# Substitutions at the interface of a minibinder with a Lysobacter DUF4424 protein

Target, a DUF4424 domain-containing protein from Lysobacter: MSSPVPVPTADSARTTVRGQAATIEVEMGYDAGRRSVEVRYRLRNNDKTQALAVFDRGNRHEVSIGRQPLGAIAAPTWKGMGEEVELFHIAAPLPNPRPISLPSPLALELAAGAEMSGAFKFGLVGAVAPKRLRWCLGVLPWQAPYFDSPTATDAGQIWRASFAAANEQERLCTPWYDVAKAVFLP

Starting minibinder, 64 residues: MEIKKEANEKDFVKAEVKLPGLKKSFIIDVPKEKGSNMIFVEDPDDEALEALVKNREEIFKRLL

Folding the sequences together gives this model.
């Protein structure tokens, strides 16, 4: 029997974020040669009776125009383009000005006490690499008025969320990841 | 190179690009802020990233 192998990327780090509703373990690595970040995560719903909405499934508009399959993990949104770049999988608020096709957030229903995992890769192709990266995942304990239009998918039950969820969600944010040192900062 | 603008937001342009020699197209965001020189790439693979590095200047010319 072979020994466990080391993590494939030597330039990655792991952190655990303990929120009120959920605990998430995040592994993040940046490959300077490929100019991309890769994130892998495992999320546990801390509540033993209440489901959790997980906002890593994008929005209704992107699904409606065929840019992503319903139930797939979306590409993150971003903020910053210099030394510090933040990446988000969250319930976004209603854009201003209001678009004709409403980008209602989509959520995965994660059963009480259950776990899920996900991964994404995102390119940051610039003249210089970012120095620091951060990722936030939005979650919301189940509150029936915020959700409708459930659809079963291979990933689980996907719901359309009210834009009001943006103000109620908990954001599980990593510390800053230092790209040069390949570690999360305190 | 084929470029299809998908959105023209206040702070960035979103586009679908198909680069020479690649079979798949890619979704990119290009910030409008002058001097940013950044391209964000959804769900990239190695070939896409290499091609985008090589074609950055042309992409900026076509989109901005």
């Amino acid at each position: 029997m072979s020994s466990p192998v080391p993590v494939p990327t030597a330039d990655s780090a792991r952190t655990t974020v303990r929120g009120q509703a959920a605990t998430i373990e995040v592994e993040m690595g940046y490959d300077a040669g490929r100019r991309s970040v890769e994130v892998r995560y495992r999320l546990r719903n801390n509540d033993k009776t209440q489901a959790l909405a997980v906002f890593d499934r994008g929005n209704r508009h992107e699904v409606s125009i065929g840019r992503q399959p319903l139930g797939a993990i979306a590409a993150p949104t971003w903020k910053g383009m210099g030394e510090e770049v933040e990446l988000f999988h969250i319930a976004a608020p209603l854009p201003n000005p209001r678009p004709i096709s409403l980008p209602s957030p989509l959520a995965l229903e994660l059963a009480a006490g259950a776990e899920m995992s996900g991964a994404f890769k995102f390119g940051l192709v610039g003249a210089v690499a970012p120095k620091r990266l951060r990722w936030c995942l939005g979650v919301l304990p189940w509150q029936a008025p915020y959700f409708d239009s459930p659809t079963a998918t291979d990933a689980g039950q996907i719901w359309r969320a009210s834009f009001a969820a943006a103000n109620e969600q908990e954001r599980l944010c990593t510390p800053w990841y230092d790209v040069a040192k390949a570690v999360f900062l305190p | 190179m084929e470029i299809k603008k998908e959105a023209n937001e206040k702070d960035f342009v979103k586009a679908e690009v198909k680069l020479p020699g690649l079979k798949k197209s890619f979704i990119i965001d290009v910030p409008k802020e002058k001097g940013s020189n950044m391209i964000f790439v959804e769900d990239p693979d190695d070939e896409a990233l290499e091609a985008l590095v090589k074609n950055r200047e042309e992409i900026f010319k076509r989109l901005l």

In the starting complex, binder strand 4 paired with a target strand through backbone hydrogen bonds to Gly123 and Val125. The binder's sheet covered target Trp78 and Met81 and reached Arg67, while its helix lay against target Arg34, Arg35 and Val125. All structures and binding changes were computed from a model, and none was measured. Each trial modified the baseline, meaning the best design up to that point.

## The helix and the neighbouring sheet

Trial 1 introduced L49Y/R56S, and predicted affinity fell sharply. Binder Leu49 had rested against target Arg34; the tyrosine also reached Arg35 and Val125, whereas binder Ser56 gave up the arginine's contact with Val125. The broader packing at position 49 therefore brought no net benefit, although the two effects could not be separated.

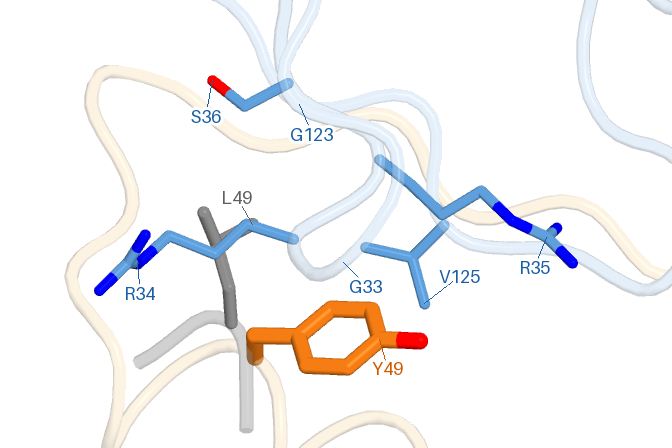
L49Y is shown near target Arg34, Arg35 and Val125, with the old side chain gray, the new one orange and target residues blue. In every panel, a dashed line is a polar contact in that particular model; the text follows the consensus of the predictions, so the two can differ.

Trial 2 assessed R56V, which was predicted to outperform the baseline and was carried forward. The valine only grazed target Val125, but binder Val53 now packed there, and binder Asn37 gained a backbone hydrogen bond to target Ala127. Binder Met38 lost contact with target Val125 and Gly126. The longer strand pairing may have helped, though it had also appeared in trial 1 and so did not guarantee improvement.

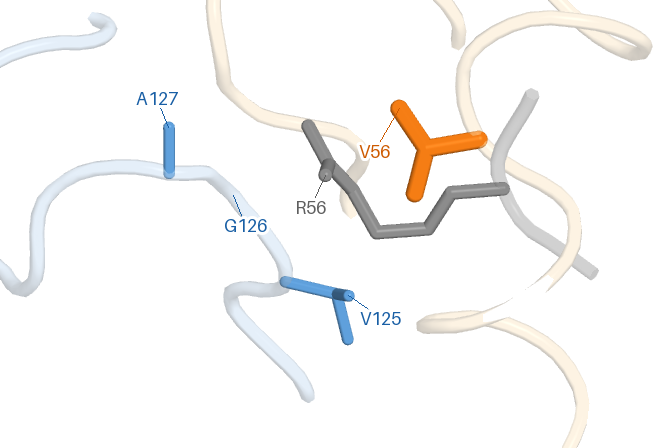
R56V is shown beside target Val125, Gly126 and Ala127.

In trial 3, grafting F12W/D29T/L52G onto the baseline greatly loosened its modelled grip. No reliable pose emerged. Binder Phe12 and Asp29 had both packed against target Trp78, the aspartate also hydrogen-bonding to it, and binder Leu52 had contacted target Val125. Disturbed packing around the indole or a helix destabilized by glycine could each have been responsible.

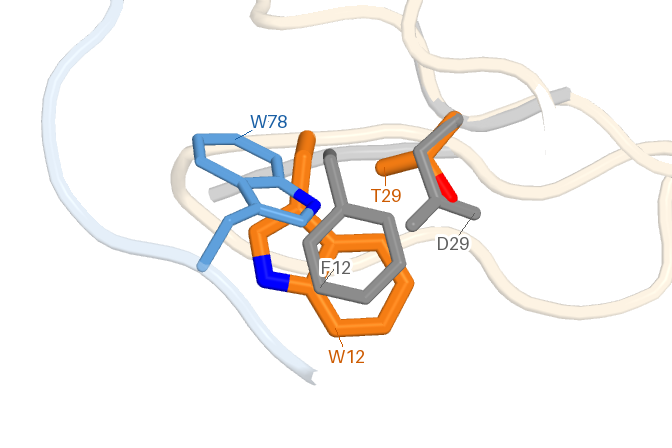
D29T and F12W are shown with target Trp78.

## The paired strand

After V41Q in trial 4, computed affinity was much lower. Binder Val41 had packed against target Gly123 and shared a backbone hydrogen bond with it. Glutamine did neither and merely brushed target Ala75. The binder shifted, and its Asn37 switched backbone partners from target Ala127 to Met81.

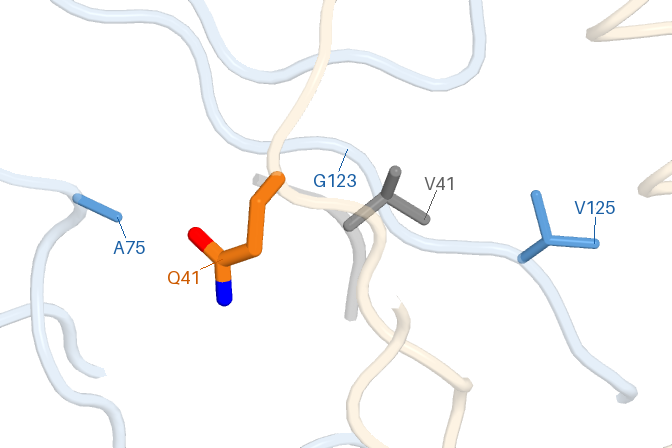
V41Q is shown with target Ala75, Gly123 and Val125.

Trial 5 tested V41S, which was predicted to fall far short of the baseline. The pose shifted again, with the serine against target Ala75 and the bonds to Gly123 and Ala127 gone. That long and short polar residues behaved alike suggested that valine's nonpolar, β-branched side chain, well suited to strands, helped hold the pairing in place.

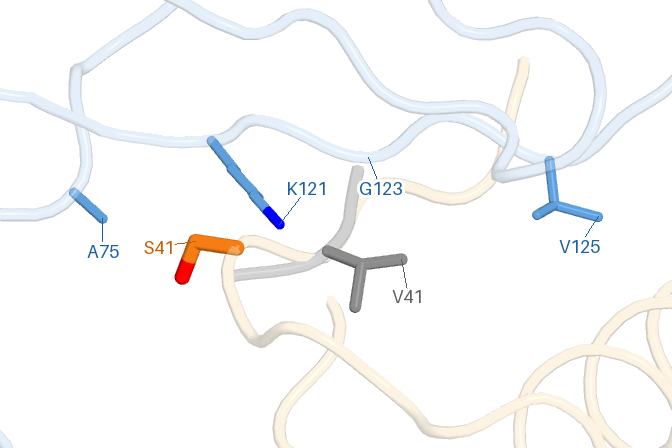
V41S is shown with target Ala75, Lys121, Gly123 and Val125.

## The loop before strand 4 and the flanking contacts

Adding E6Y/S36I/N37F in trial 6 weakened the predicted hold on the target. Binder Tyr6 packed against target Arg67 in place of a salt bridge, Ile36 reached target Val128, and Phe37 kept the backbone bond to target Ala127. Binder Met38 and Phe40 both lost contact with target Met81. The new packing apparently did not repay these losses, but no single substitution could be blamed.

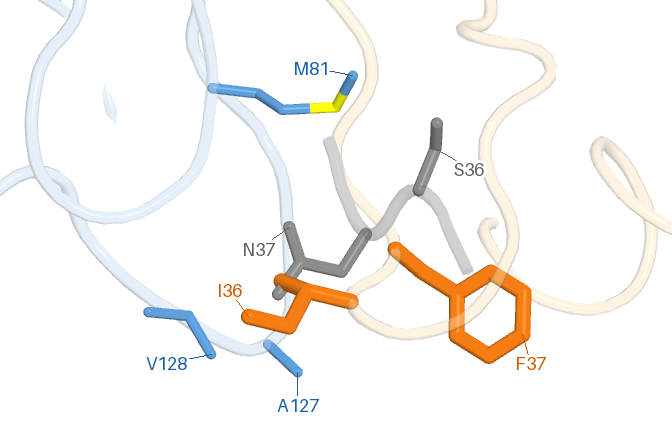
N37F and S36I are shown near target Met81, Ala127 and Val128.

With E33F/L49H in trial 7, expected affinity dropped steeply. The binder could not be placed with confidence. Its Glu33 had lain against target Met81, and its Leu49 against target Arg34. Both ring-bearing replacements of Leu49 had now accompanied large losses, hinting at a preference for leucine, although neither was tested alone.

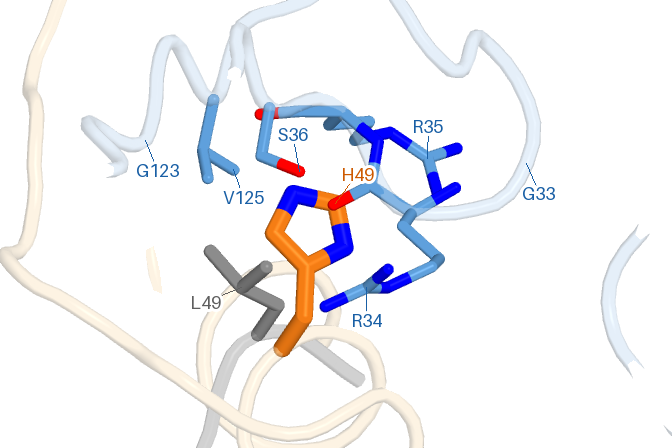
L49H is shown laid onto the earlier design's pose, near target Arg34, Arg35 and Val125.

## Strand 4 and the hydrophobic patch

Trial 8 examined F40V, which by prediction badly underperformed the baseline. Binder Phe40 had sat among target Trp78, Met81, Val85, Phe122 and Leu124, and the variant had no dependable binding mode. Valine is hydrophobic and favors strands, but it was probably too small to span this patch.

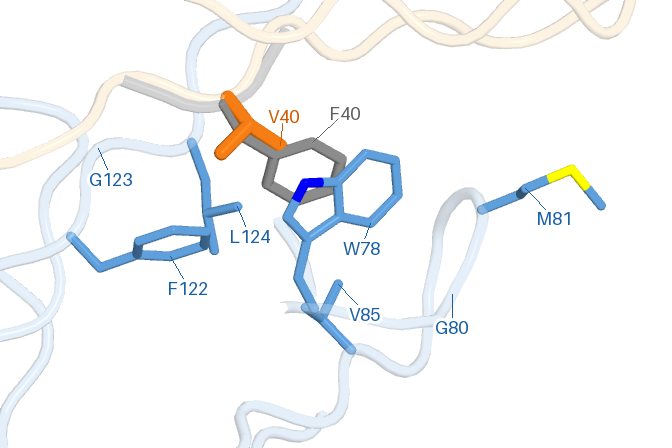
F40V is shown among target Trp78, Met81, Val85, Phe122 and Leu124.

In trial 9, introducing M38Q/D43N tightened the modelled grip, and both substitutions entered the baseline. Binder Met38 had packed against target Met81 and Leu124, whereas Gln38 hydrogen-bonded to the backbone of target Gly82 and Val125. Binder position 43 stayed at the margin, near target Lys121 and now Ala75, and binder Val53 lost its Val125 contact. An amide bridging two stretches of target backbone was a plausible source of the gain, but removing the charge at position 43 may also have contributed.

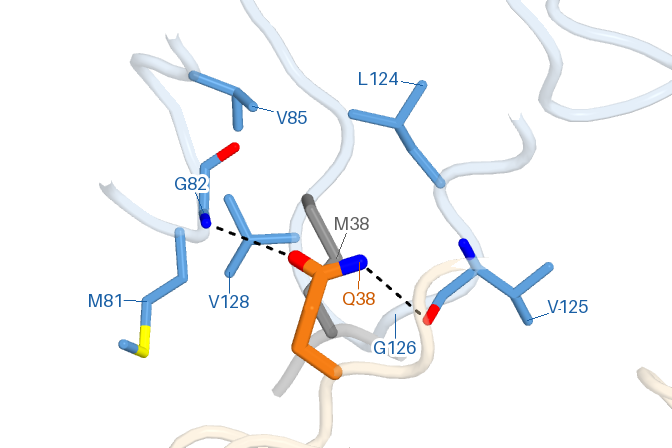
M38Q is shown with target Met81, Gly82, Leu124 and Val125.

Following N37D/F40Q in trial 10, predicted affinity was greatly reduced. No credible pose remained in which to assess the backbone bond from position 37 to target Ala127. A polar amide would be a poor replacement for binder Phe40 in the nonpolar patch, consistent with trial 8, though Asp37 could have added to the loss.

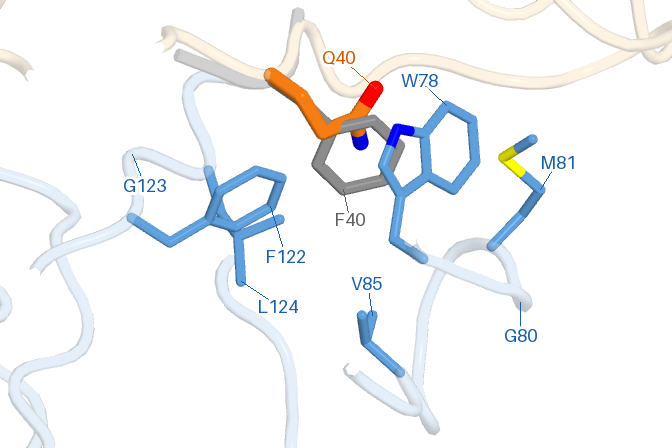
F40Q is shown among target Trp78, Met81, Val85, Phe122 and Leu124.

Trial 11 evaluated Q38L/V41S/V53W, which was computed to perform far below the baseline. Binder Leu38 touched target Pro130 but could not make the glutamine's hydrogen bonds, and binder Trp53 extended across target Arg35 and Val125. Binder Ser41 retained the backbone bond to target Gly123 this time, though not the valine's packing. Despite a new salt bridge from binder Glu50 to target Arg35, the losses seemed to dominate; they included the bond to target Ala127 and binder Phe40's contact with target Met81.

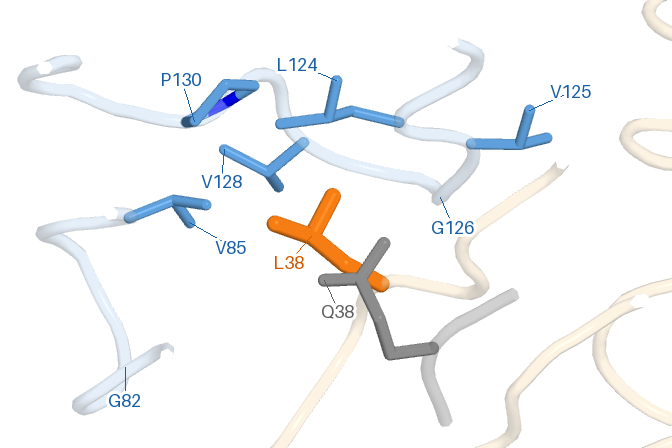
Q38L is shown with target Gly82, Val125 and Pro130.

## Around target Met81, Trp78 and Arg67

In trial 12, placing E33M on the baseline loosened its predicted grip. Methionine packed against target Met81 as glutamate had, while binder Gln38 lost its hydrogen bond to target Val125. The more hydrophobic side chain thus found no new partner and may have unsettled a nearby polar contact.

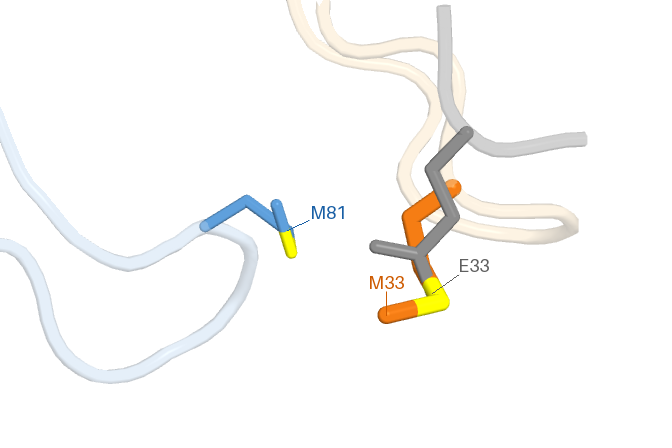
E33M is shown beside target Met81.

After N8D/F12Y/S36A in trial 13, computed affinity improved, and this variant became the baseline. Binder position 8 made no lasting target contact before or after, Tyr12 lay against target Trp78 as phenylalanine had, and Ala36 touched target Met81 more lightly than serine. These contacts did not explain the gain.

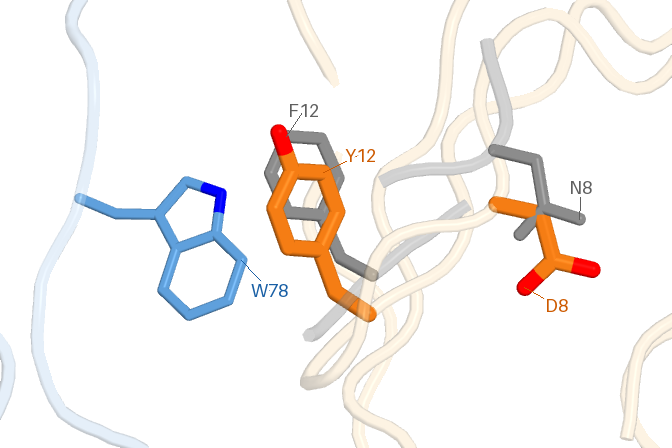
F12Y and N8D are shown with target Trp78.

Trial 14 assessed E6L/D29S/Q38M, which was predicted to underperform the baseline. Each substitution removed polar bonding: binder Leu6 lost the salt bridge to target Arg67, Ser29 touched target Trp78 without a hydrogen bond, and Met38 traded bonds to the target backbone for packing against Leu124 and Val125. New salt bridges from binder Asp46 and Glu50 to target Lys121 and Arg34, respectively, apparently did not compensate.

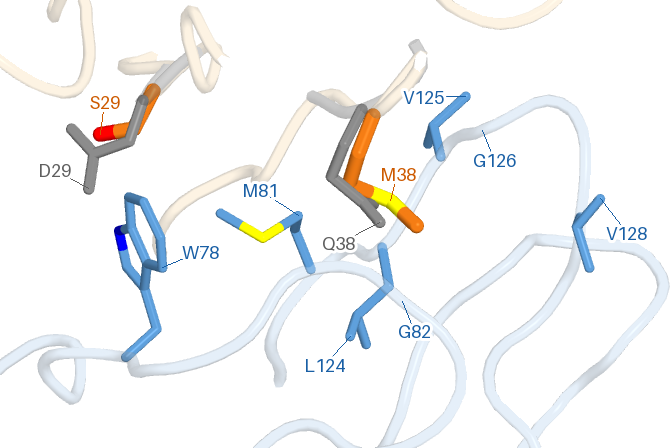
Q38M and D29S are shown with target Trp78, Gly82, Leu124 and Val125.

In trial 15, grafting on E6M left the modelled grip about the same, and the baseline kept Glu6. Methionine packed against target Arg67 instead of pairing with its charge. The salt bridge therefore seemed replaceable, and its loss alone was unlikely to explain trials 6 and 14.

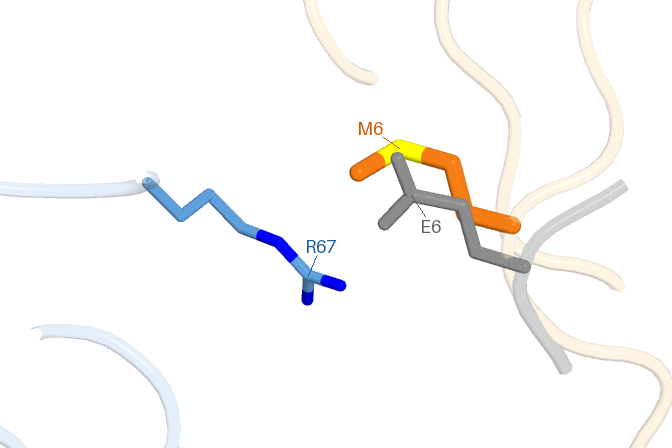
E6M is shown beside target Arg67.

With F40S in trial 16, predicted affinity fell by a wide margin, and the substitution was discarded. The complex had no well-defined pose. A small hydroxyl side chain presumably could not cover the hydrophobic target surface that the phenyl ring had occupied, in keeping with the valine and glutamine variants.

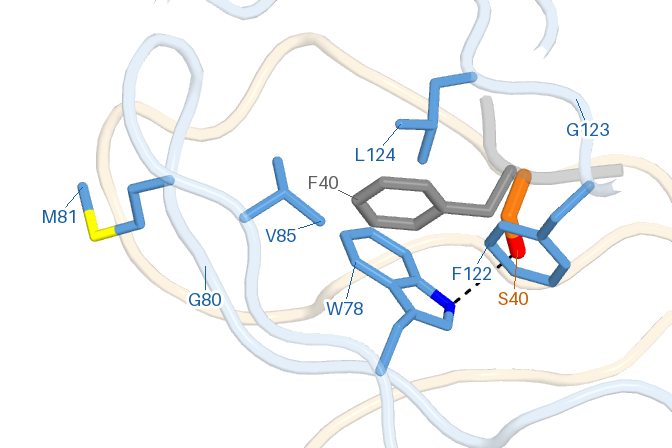
F40S is shown among target Trp78, Met81, Val85, Phe122 and Leu124.

## The interface as a whole

The best design came from trial 13 and carried N8D/F12Y/S36A/M38Q/D43N/R56V. It was predicted to bind far better than the starting design, and its interface was modelled with confidence.

Final sequence: MEIKKEADEKDYVKAEVKLPGLKKSFIIDVPKEKGANQIFVENPDDEALEALVKNVEEIFKRLL

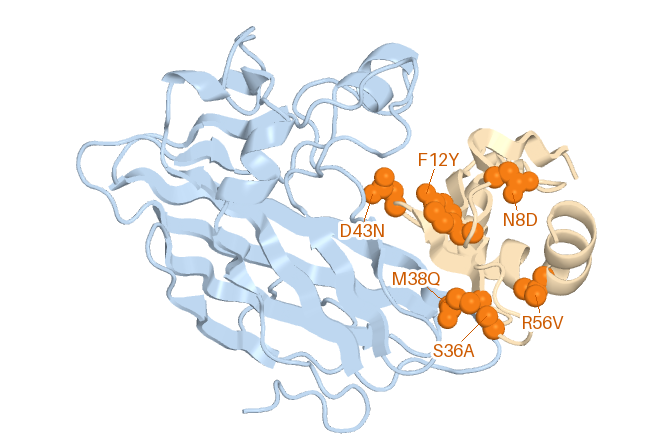
The final complex is shown with the target pale blue, the binder pale orange and side chains that differ from the start as orange spheres.

The predictions favored a binder strand whose positions 37, 39 and 41 paired with the backbone of target Ala127, Val125 and Gly123. Along it, they preferred a large aromatic ring at position 40 for the hydrophobic patch, a nonpolar β-branched residue at 41, and probably an amide at 38 able to reach the target backbone.

Around this core, the favored binder set an aromatic residue at 12 and a hydrogen-bonding aspartate at 29 against target Trp78, and aliphatic residues at 49, 52 and 53 against target Arg34, Val125 and Arg35, although these positions were varied only in combination. Single substitutions favored valine over arginine at 56 and glutamate over methionine at 33, while position 6 accepted either glutamate or methionine. The predictions argued against small or polar residues at 40, polar residues at 41, and exchanging hydrogen bonds for added hydrophobic bulk.